Researcher: The target is a DNA/RNA-binding protein Alba-like domain-containing protein from Synchytrium: MENYRQKEVGEDDPPSDPEEIIITVNSKASQVSQQISKLLQDSLCNQANKEVVISGKGIAMNKAITVVELLKRSWNSHSGILNVSTELDSCKAADLWEPVTADLDRIYVIRNTPRIRLRVWTSTP

The starting design is a 65-residue minibinder: MTEDREEEKRRIKELIRKRYEKEEKMLKELRRLLKKYDENGISDTEFAKEIKKLFKEFFGDDAPD

In silico complex, binder last:
């Protein structure tokens, strides 16, 4: 295992919502949370009743959860009721393990990568 | 010689799959926690603690910020 490095892989993507916000390991949870809060507050003011889907795969799932927790903690109750629905699914991921030395062969492993989707919308009391 | 190379590849694939088995166990616990949270069985603070603990156990020091 020390002679191999894991590389980013291609995967079969499940269907996603057009307004999905995809969380990666590089996403900044507080910044994303603030952006979503503004979006939802603007939607309430315009009576658009917009919903937002926040998603994260594998290691990024924790950050996606954190984004929603930060949103819930900072949400102004005077702006309405914040609703959250959570779904877990998985998609196939192909992990490529490249050798550190040129003498070894690549190793290609297929696994099911977990994905969390948190659907957030607002409603009037 | 060729067989040794193929056996080494098979053994490395098994080690990788054992690592992924740990991920499957984490998924089971995550599903359990999410169900409790959706049913209001734990508070927001307790949920955040348990999620952080679970991801720290699985990813160790590599857990994202």
């Amino acid at each position: 295992m020390e002679n191999y490095r894991q590389k980013e892989v291609g995967e079969d993507d499940p269907p996603s919502d057009p307004e999905e916000i995809i969380i990666t390991v590089n996403s900044k949870a507080s910044q994303v949370s603030q952006q979503i809060s503004k979006l939802l507050q603007d939607s309430l003011c315009n009576q658009a009743n917009k919903e937002v889907v926040i998603s994260g795969k594998g290691i990024a799932m924790n950050k996606a959860i954190t984004v929603v927790e930060l949103l819930k903690r900072s949400w102004n109750s005077h702006s309405g009721i914040l609703n959250v629905s959570t779904e877990l699914d998985s998609c196939k991921a192909a992990d490529l393990w490249e050798p550190v030395t040129a003498d070894l062969d690549r190793i290609y492993v297929i696994r099911n990568t977990p994905r969390i989707r948190l659907r957030v919308w607002t409603s009037t009391p | 010689m060729t067989e040794d190379r193929e056996e080494e590849k098979r053994r490395i694939k098994e080690l990788i799959r054992k690592r992924y088995e740990k991920e499957e166990k984490m998924l089971k616990e995550l599903r359990r926690l999410l169900k409790k949270y959706d049913e209001n069985g734990i508070s927001d603070t307790e949920f955040a603690k348990e999620i952080k603990k679970l991801f720290k156990e699985f990813f160790g020091d590599d857990a994202p910020d």

What is the site like?

Modeller: It spans the target's helix around Met61 to Arg73, strands including Leu88, Trp97 and Val109, and loops including the N-terminus. The starting design has no reliable placement there. Every structure and binding effect we discuss is computed, not measured.

Researcher: What do E23L and L30Q do in the binder's first helix?

Modeller: Together they are predicted to impair binding. They remove a charge and make a hydrophobic position polar, but with no dependable pose, contacts cannot explain the result.

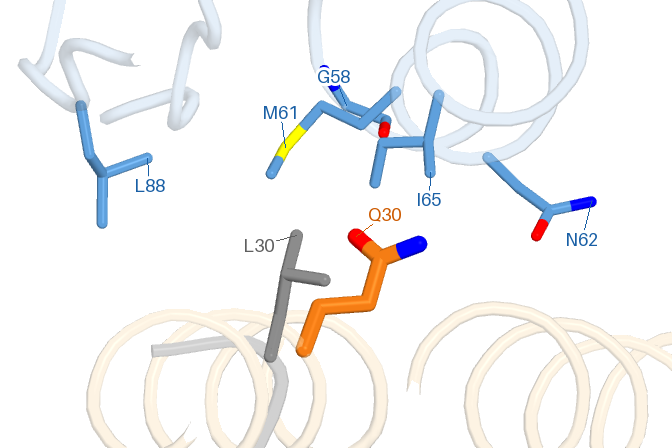
L30Q near target Met61, Ile65 and Leu88, with the old side chain gray, the new one orange and target residues blue. Throughout, dashed lines are the polar contacts of just the one model drawn; a bond that most other predictions lack is treated as absent in the text.

Researcher: And L27F with D44E, one in each helix?

Modeller: Predicted binding is essentially unchanged. Position 27 becomes aromatic and position 44 stays acidic, and the pose remains uncertain. The starting design is still the running best.

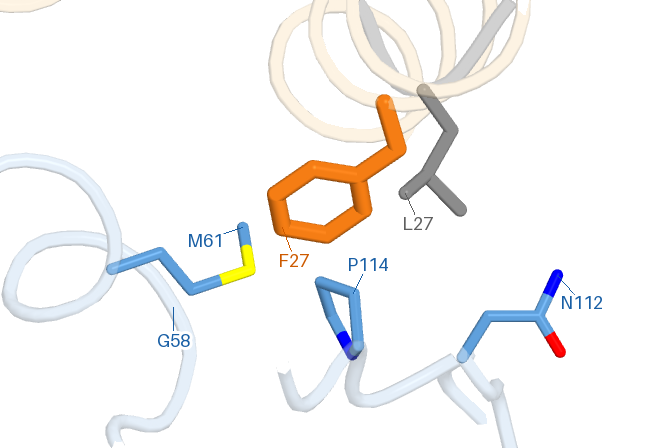
L27F with target Met61, Asn112 and Pro114.

Researcher: What about I12T and I51M?

Modeller: They are predicted to be tolerated, without benefit. Neither a small polar side chain in the first helix nor a flexible one in the second settles the pose, so neither is kept.

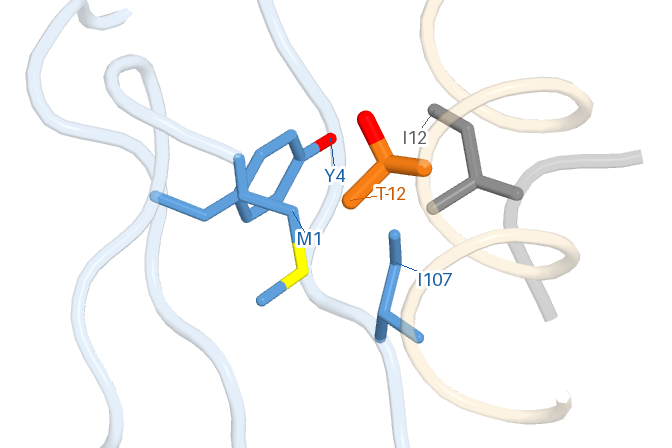
I12T with target Met1, Tyr4 and Ile107.

Researcher: How does I16R with L30V fare?

Modeller: This variant is less likely to bind, by the model. One hydrophobic side chain becomes charged and another shrinks, but there are no trustworthy contacts to compare.

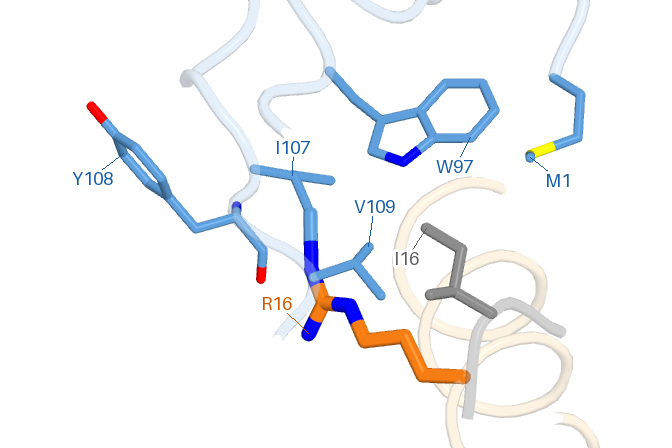
I16R with target Trp97, Ile107 and Val109.

Researcher: Suppose L27F is paired with D44M?

Modeller: That is predicted to stabilize the complex, and it becomes the running best. A credible pose appears, with binder Phe27 against the target's Ser90, Asn112, Thr113 and Pro114, and binder Met44 against its Val68 and Glu69. The earlier L27F variant differed only in having glutamate at 44, so methionine makes the difference, probably by packing where an acid would repel target Glu69. Whether Phe27 is also needed is unclear.

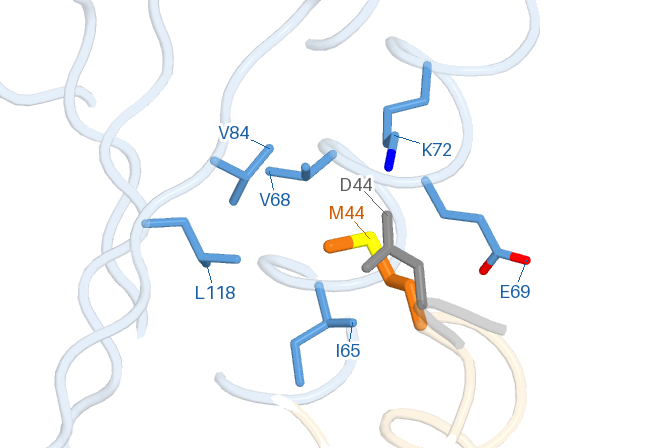
D44M near target Val68, Glu69 and Lys72, with the old binder laid onto the new pose.

Researcher: From there, what about I16L and A48V?

Modeller: Predicted binding is weaker, so both are dropped. In the first helix, Leu16 keeps the contact with target Val109 and adds Trp97. In the second, Val48 keeps target Ile65 and adds Glu69. Elsewhere, contacts shift, with binder Phe47 leaving target Ile116. The extra bulk may disturb how the helices sit, though the contacts give no clear cause.

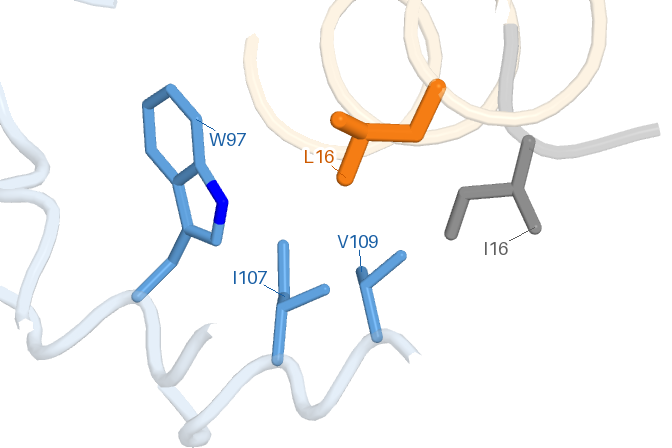
I16L with target Trp97, Ile107 and Val109.

Researcher: And R19G with F27W?

Modeller: The predicted effect is neutral, and the running best stands. Glycine removes binder Arg19's like-charge approach to target Arg111. Binder Trp27 trades target Thr113 for Leu88 and hydrogen-bonds to the Asn112 backbone. Glycine's tendency to loosen helices might offset those apparent gains.

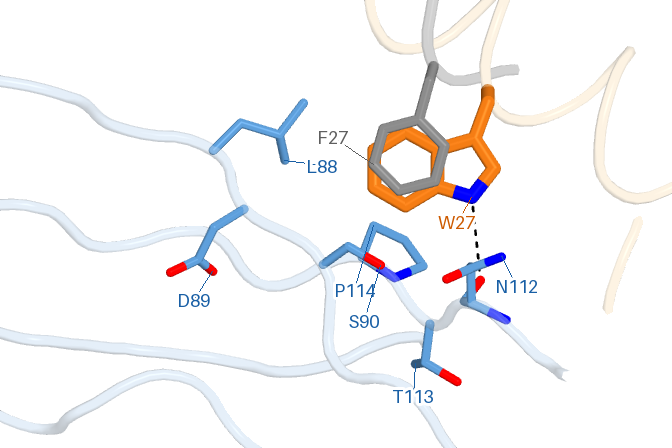
F27W with target Leu88, Ser90, Asn112 and Pro114.

Researcher: What happens with I51Y and F55M in the second helix?

Modeller: They are predicted to destabilize the complex. Binder Ile51 only grazes target Met61, Asn62 and Ile65, while tyrosine packs on Asn62 alone. Binder Phe55 rests on target Gly58 and Ile59, but methionine finds no lasting partner. Binder Thr45 also loses its hydrogen bond to target Glu69. Perhaps the large ring displaces the helix, though either substitution could be responsible.

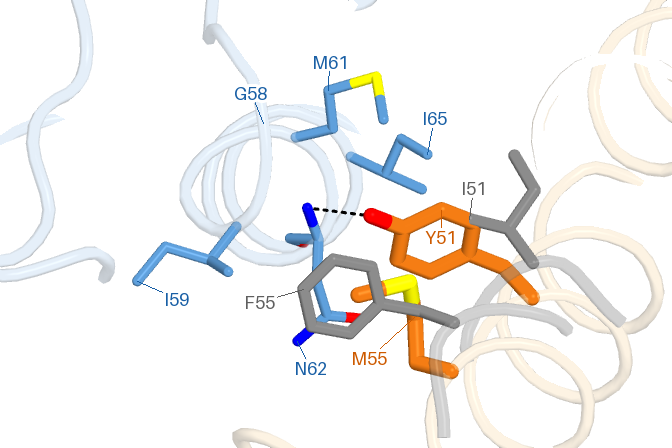
I51Y and F55M with target Gly58, Ile59 and Asn62.

Researcher: What about R19S with F55R?

Modeller: Predicted binding is much stronger, making this the running best. Binder Ser19 has no steady target contact, but the likely repulsion from target Arg111 is gone, and serine suits a helix better than glycine. Binder Arg55 gives up target Gly58, keeps Ile59, and packs on and hydrogen-bonds to Asn62. Binder Leu30 and Ile51 also settle on target Met61. The substitutions arrive together, so the credit cannot be divided.

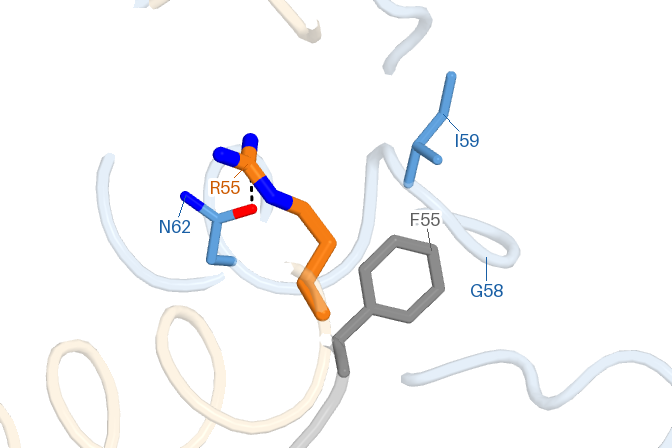
F55R with target Gly58, Ile59 and Asn62.

Researcher: Near the binder's N-terminus, what do E8Y and K9W do?

Modeller: They are predicted to be tolerated, with no gain, and are not kept. Binder Glu8 hydrogen-bonds to the backbone of target Met1, Glu2 and Asn3, whereas tyrosine packs on Tyr4 and Leu104. Binder Lys9 forms a salt bridge with target Asp105, whereas tryptophan packs on Ile107. Binder Arg5 loses its bridge to target Asp103 too. Aromatic packing seems roughly to replace the polar contacts.

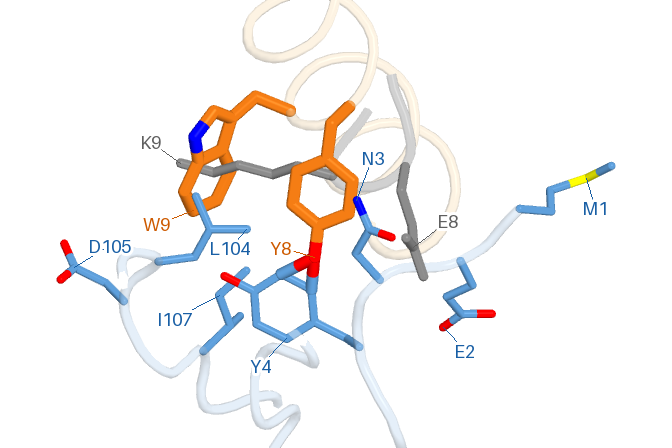
E8Y and K9W with target Asn3, Tyr4, Asp105 and Ile107.

Researcher: And R5K with I51V?

Modeller: This pair is predicted to improve binding and joins the running best. Like arginine, binder Lys5 bridges to target Asp103 and packs on Leu104. Binder Val51 keeps isoleucine's partners, target Met61, Asn62 and Ile65, while binder Arg55 stops packing on Asn62. Smaller side chains may fit more comfortably, but the contacts do not explain the gain.

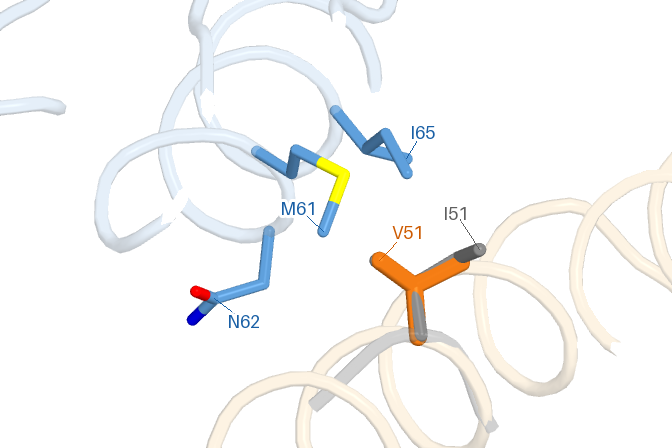
I51V with target Met61, Asn62 and Ile65.

Researcher: How about I12F with D65Q, at the binder's tail?

Modeller: The variant is far less likely to bind, by the model, and no reliable pose survives. In the running best, binder Ile12 sits among target Met1, Tyr4, Trp97 and Ile107, and binder Asp65 just brushes target Lys63. Crowding at 12 or losing the tail's negative charge could matter, but this variant cannot separate them.

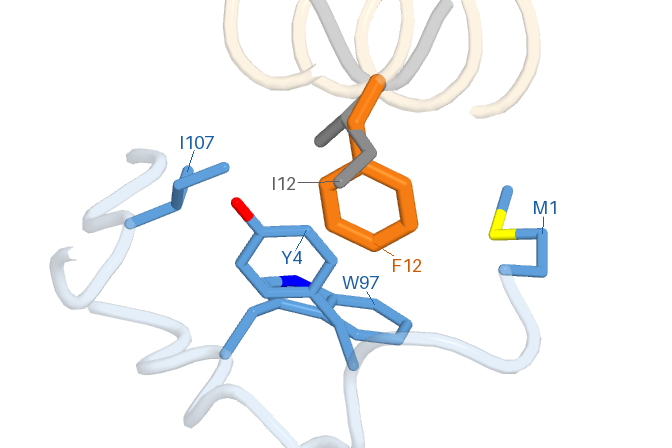
I12F with target Met1, Tyr4, Trp97 and Ile107.

Researcher: What do R55M and F58T do in the second helix?

Modeller: Predicted binding stays about level, so nothing is carried forward. Binder Arg55 packs on target Ile59, and methionine moves to Gly58 and Pro114. Neither residue at binder position 58 has a steady target contact. Arginine therefore looks replaceable at 55 in this setting.

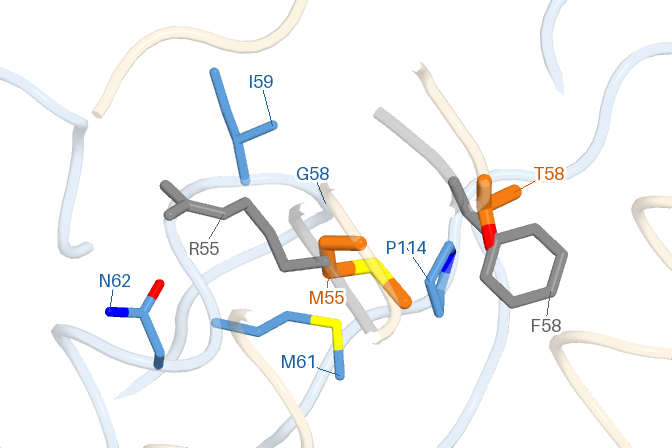
R55M and F58T with target Gly58, Ile59 and Pro114.

Researcher: And E8R with K35R, both in the first helix?

Modeller: They are predicted to be severely damaging. Binder Arg8 hardly reaches target Asn3, losing glutamate's hydrogen bonds and packing along the target's N-terminus, and binder Ile12 leaves target Trp97. Position 35 has no steady contact either way, so I suspect E8R, even though it removes a like-charge approach to target Glu2. Unlike tyrosine earlier, arginine offers no replacement packing.

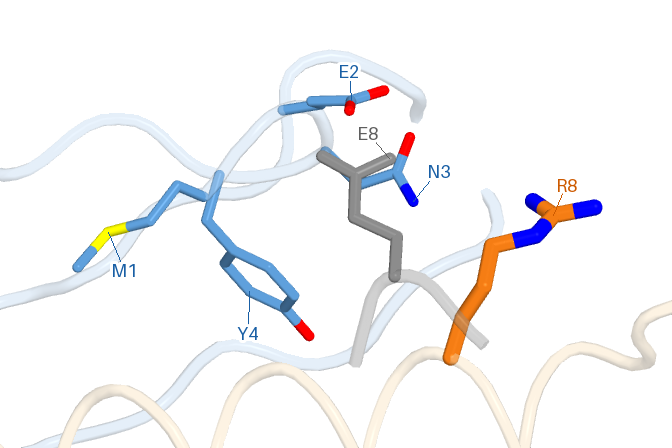
E8R with target Met1, Glu2, Asn3 and Tyr4.

Researcher: What if I12F is paired with T45A?

Modeller: Predicted binding barely moves, and the running best stays. Binder Phe12 keeps the same partners as isoleucine. Binder Ala45 still packs on target Glu69, without threonine's hydrogen bond. Since phenylalanine can fit, the earlier loss of the pose points toward D65Q, although T45A could be compensating here.

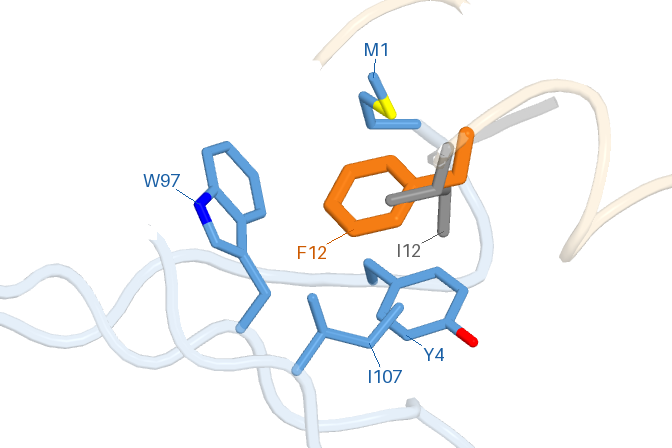
I12F with target Met1, Tyr4, Trp97 and Ile107.

Researcher: What about L34F with R55H?

Modeller: They are predicted to impair binding greatly. Binder Phe34 adds target Leu88 to leucine's partners, Thr86 and Glu87, and binder His55 still packs on target Ile59. Farther away, binder Glu8 loses its hydrogen bond to the target's Asn3 backbone and binder Ile12 leaves Trp97. The bulkier ring at 34 may shift the first helix, but histidine could also contribute.

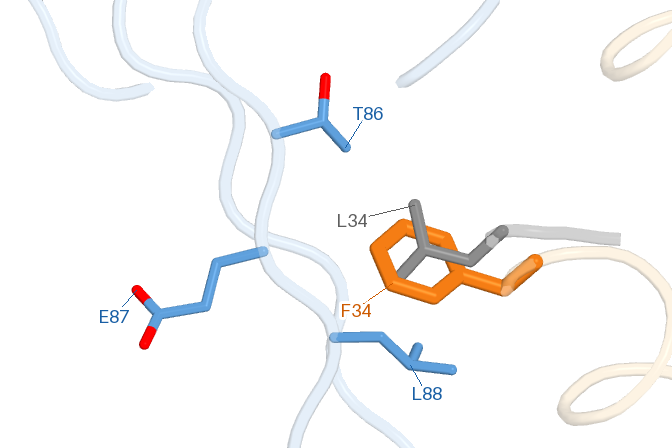
L34F with target Thr86, Glu87 and Leu88.

Researcher: Which design comes out best overall?

Modeller: The one carrying R5K, R19S, L27F, D44M, I51V and F55R. It has a confident modelled interface, and predicted binding is much stronger than at the start: MTEDKEEEKRRIKELIRKSYEKEEKMFKELRRLLKKYDENGISMTEFAKEVKKLRKEFFGDDAPD

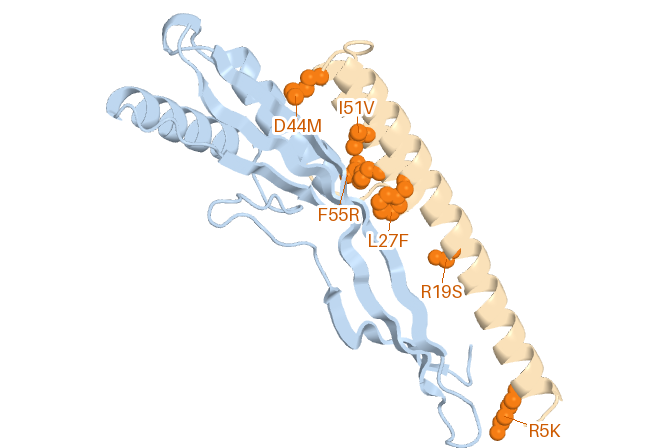
The final complex, with the target pale blue, the binder pale orange and side chains that differ from the start as orange spheres.

Researcher: So what does this target want from a binder?

Modeller: The predictions favor two helices with a largely hydrophobic face. On the first, binder Ile12, Ile16 and Tyr20 cover the target surface around Trp97, Ile107 and Val109, while Phe27, Leu30 and Leu34 cover the region from Thr86 to Ser90 and Pro114. On the second, the model prefers methionine to an acid at 44, with compact Ala48 and Val51 against target Ile65, and arginine or methionine at 55.

Polar contacts complete the modelled interface: binder Lys5 and Lys9 face target Asp103 and Asp105, Glu8 holds the target's N-terminal backbone, and Glu23 hydrogen-bonds to target Asn112. Position 19 seems best left uncharged beside target Arg111.

The predictions argue against arginine at binder position 8, neutralizing Asp65, and extra bulk at 34, 48 or 51. Those warnings are tentative, because each comes from paired substitutions.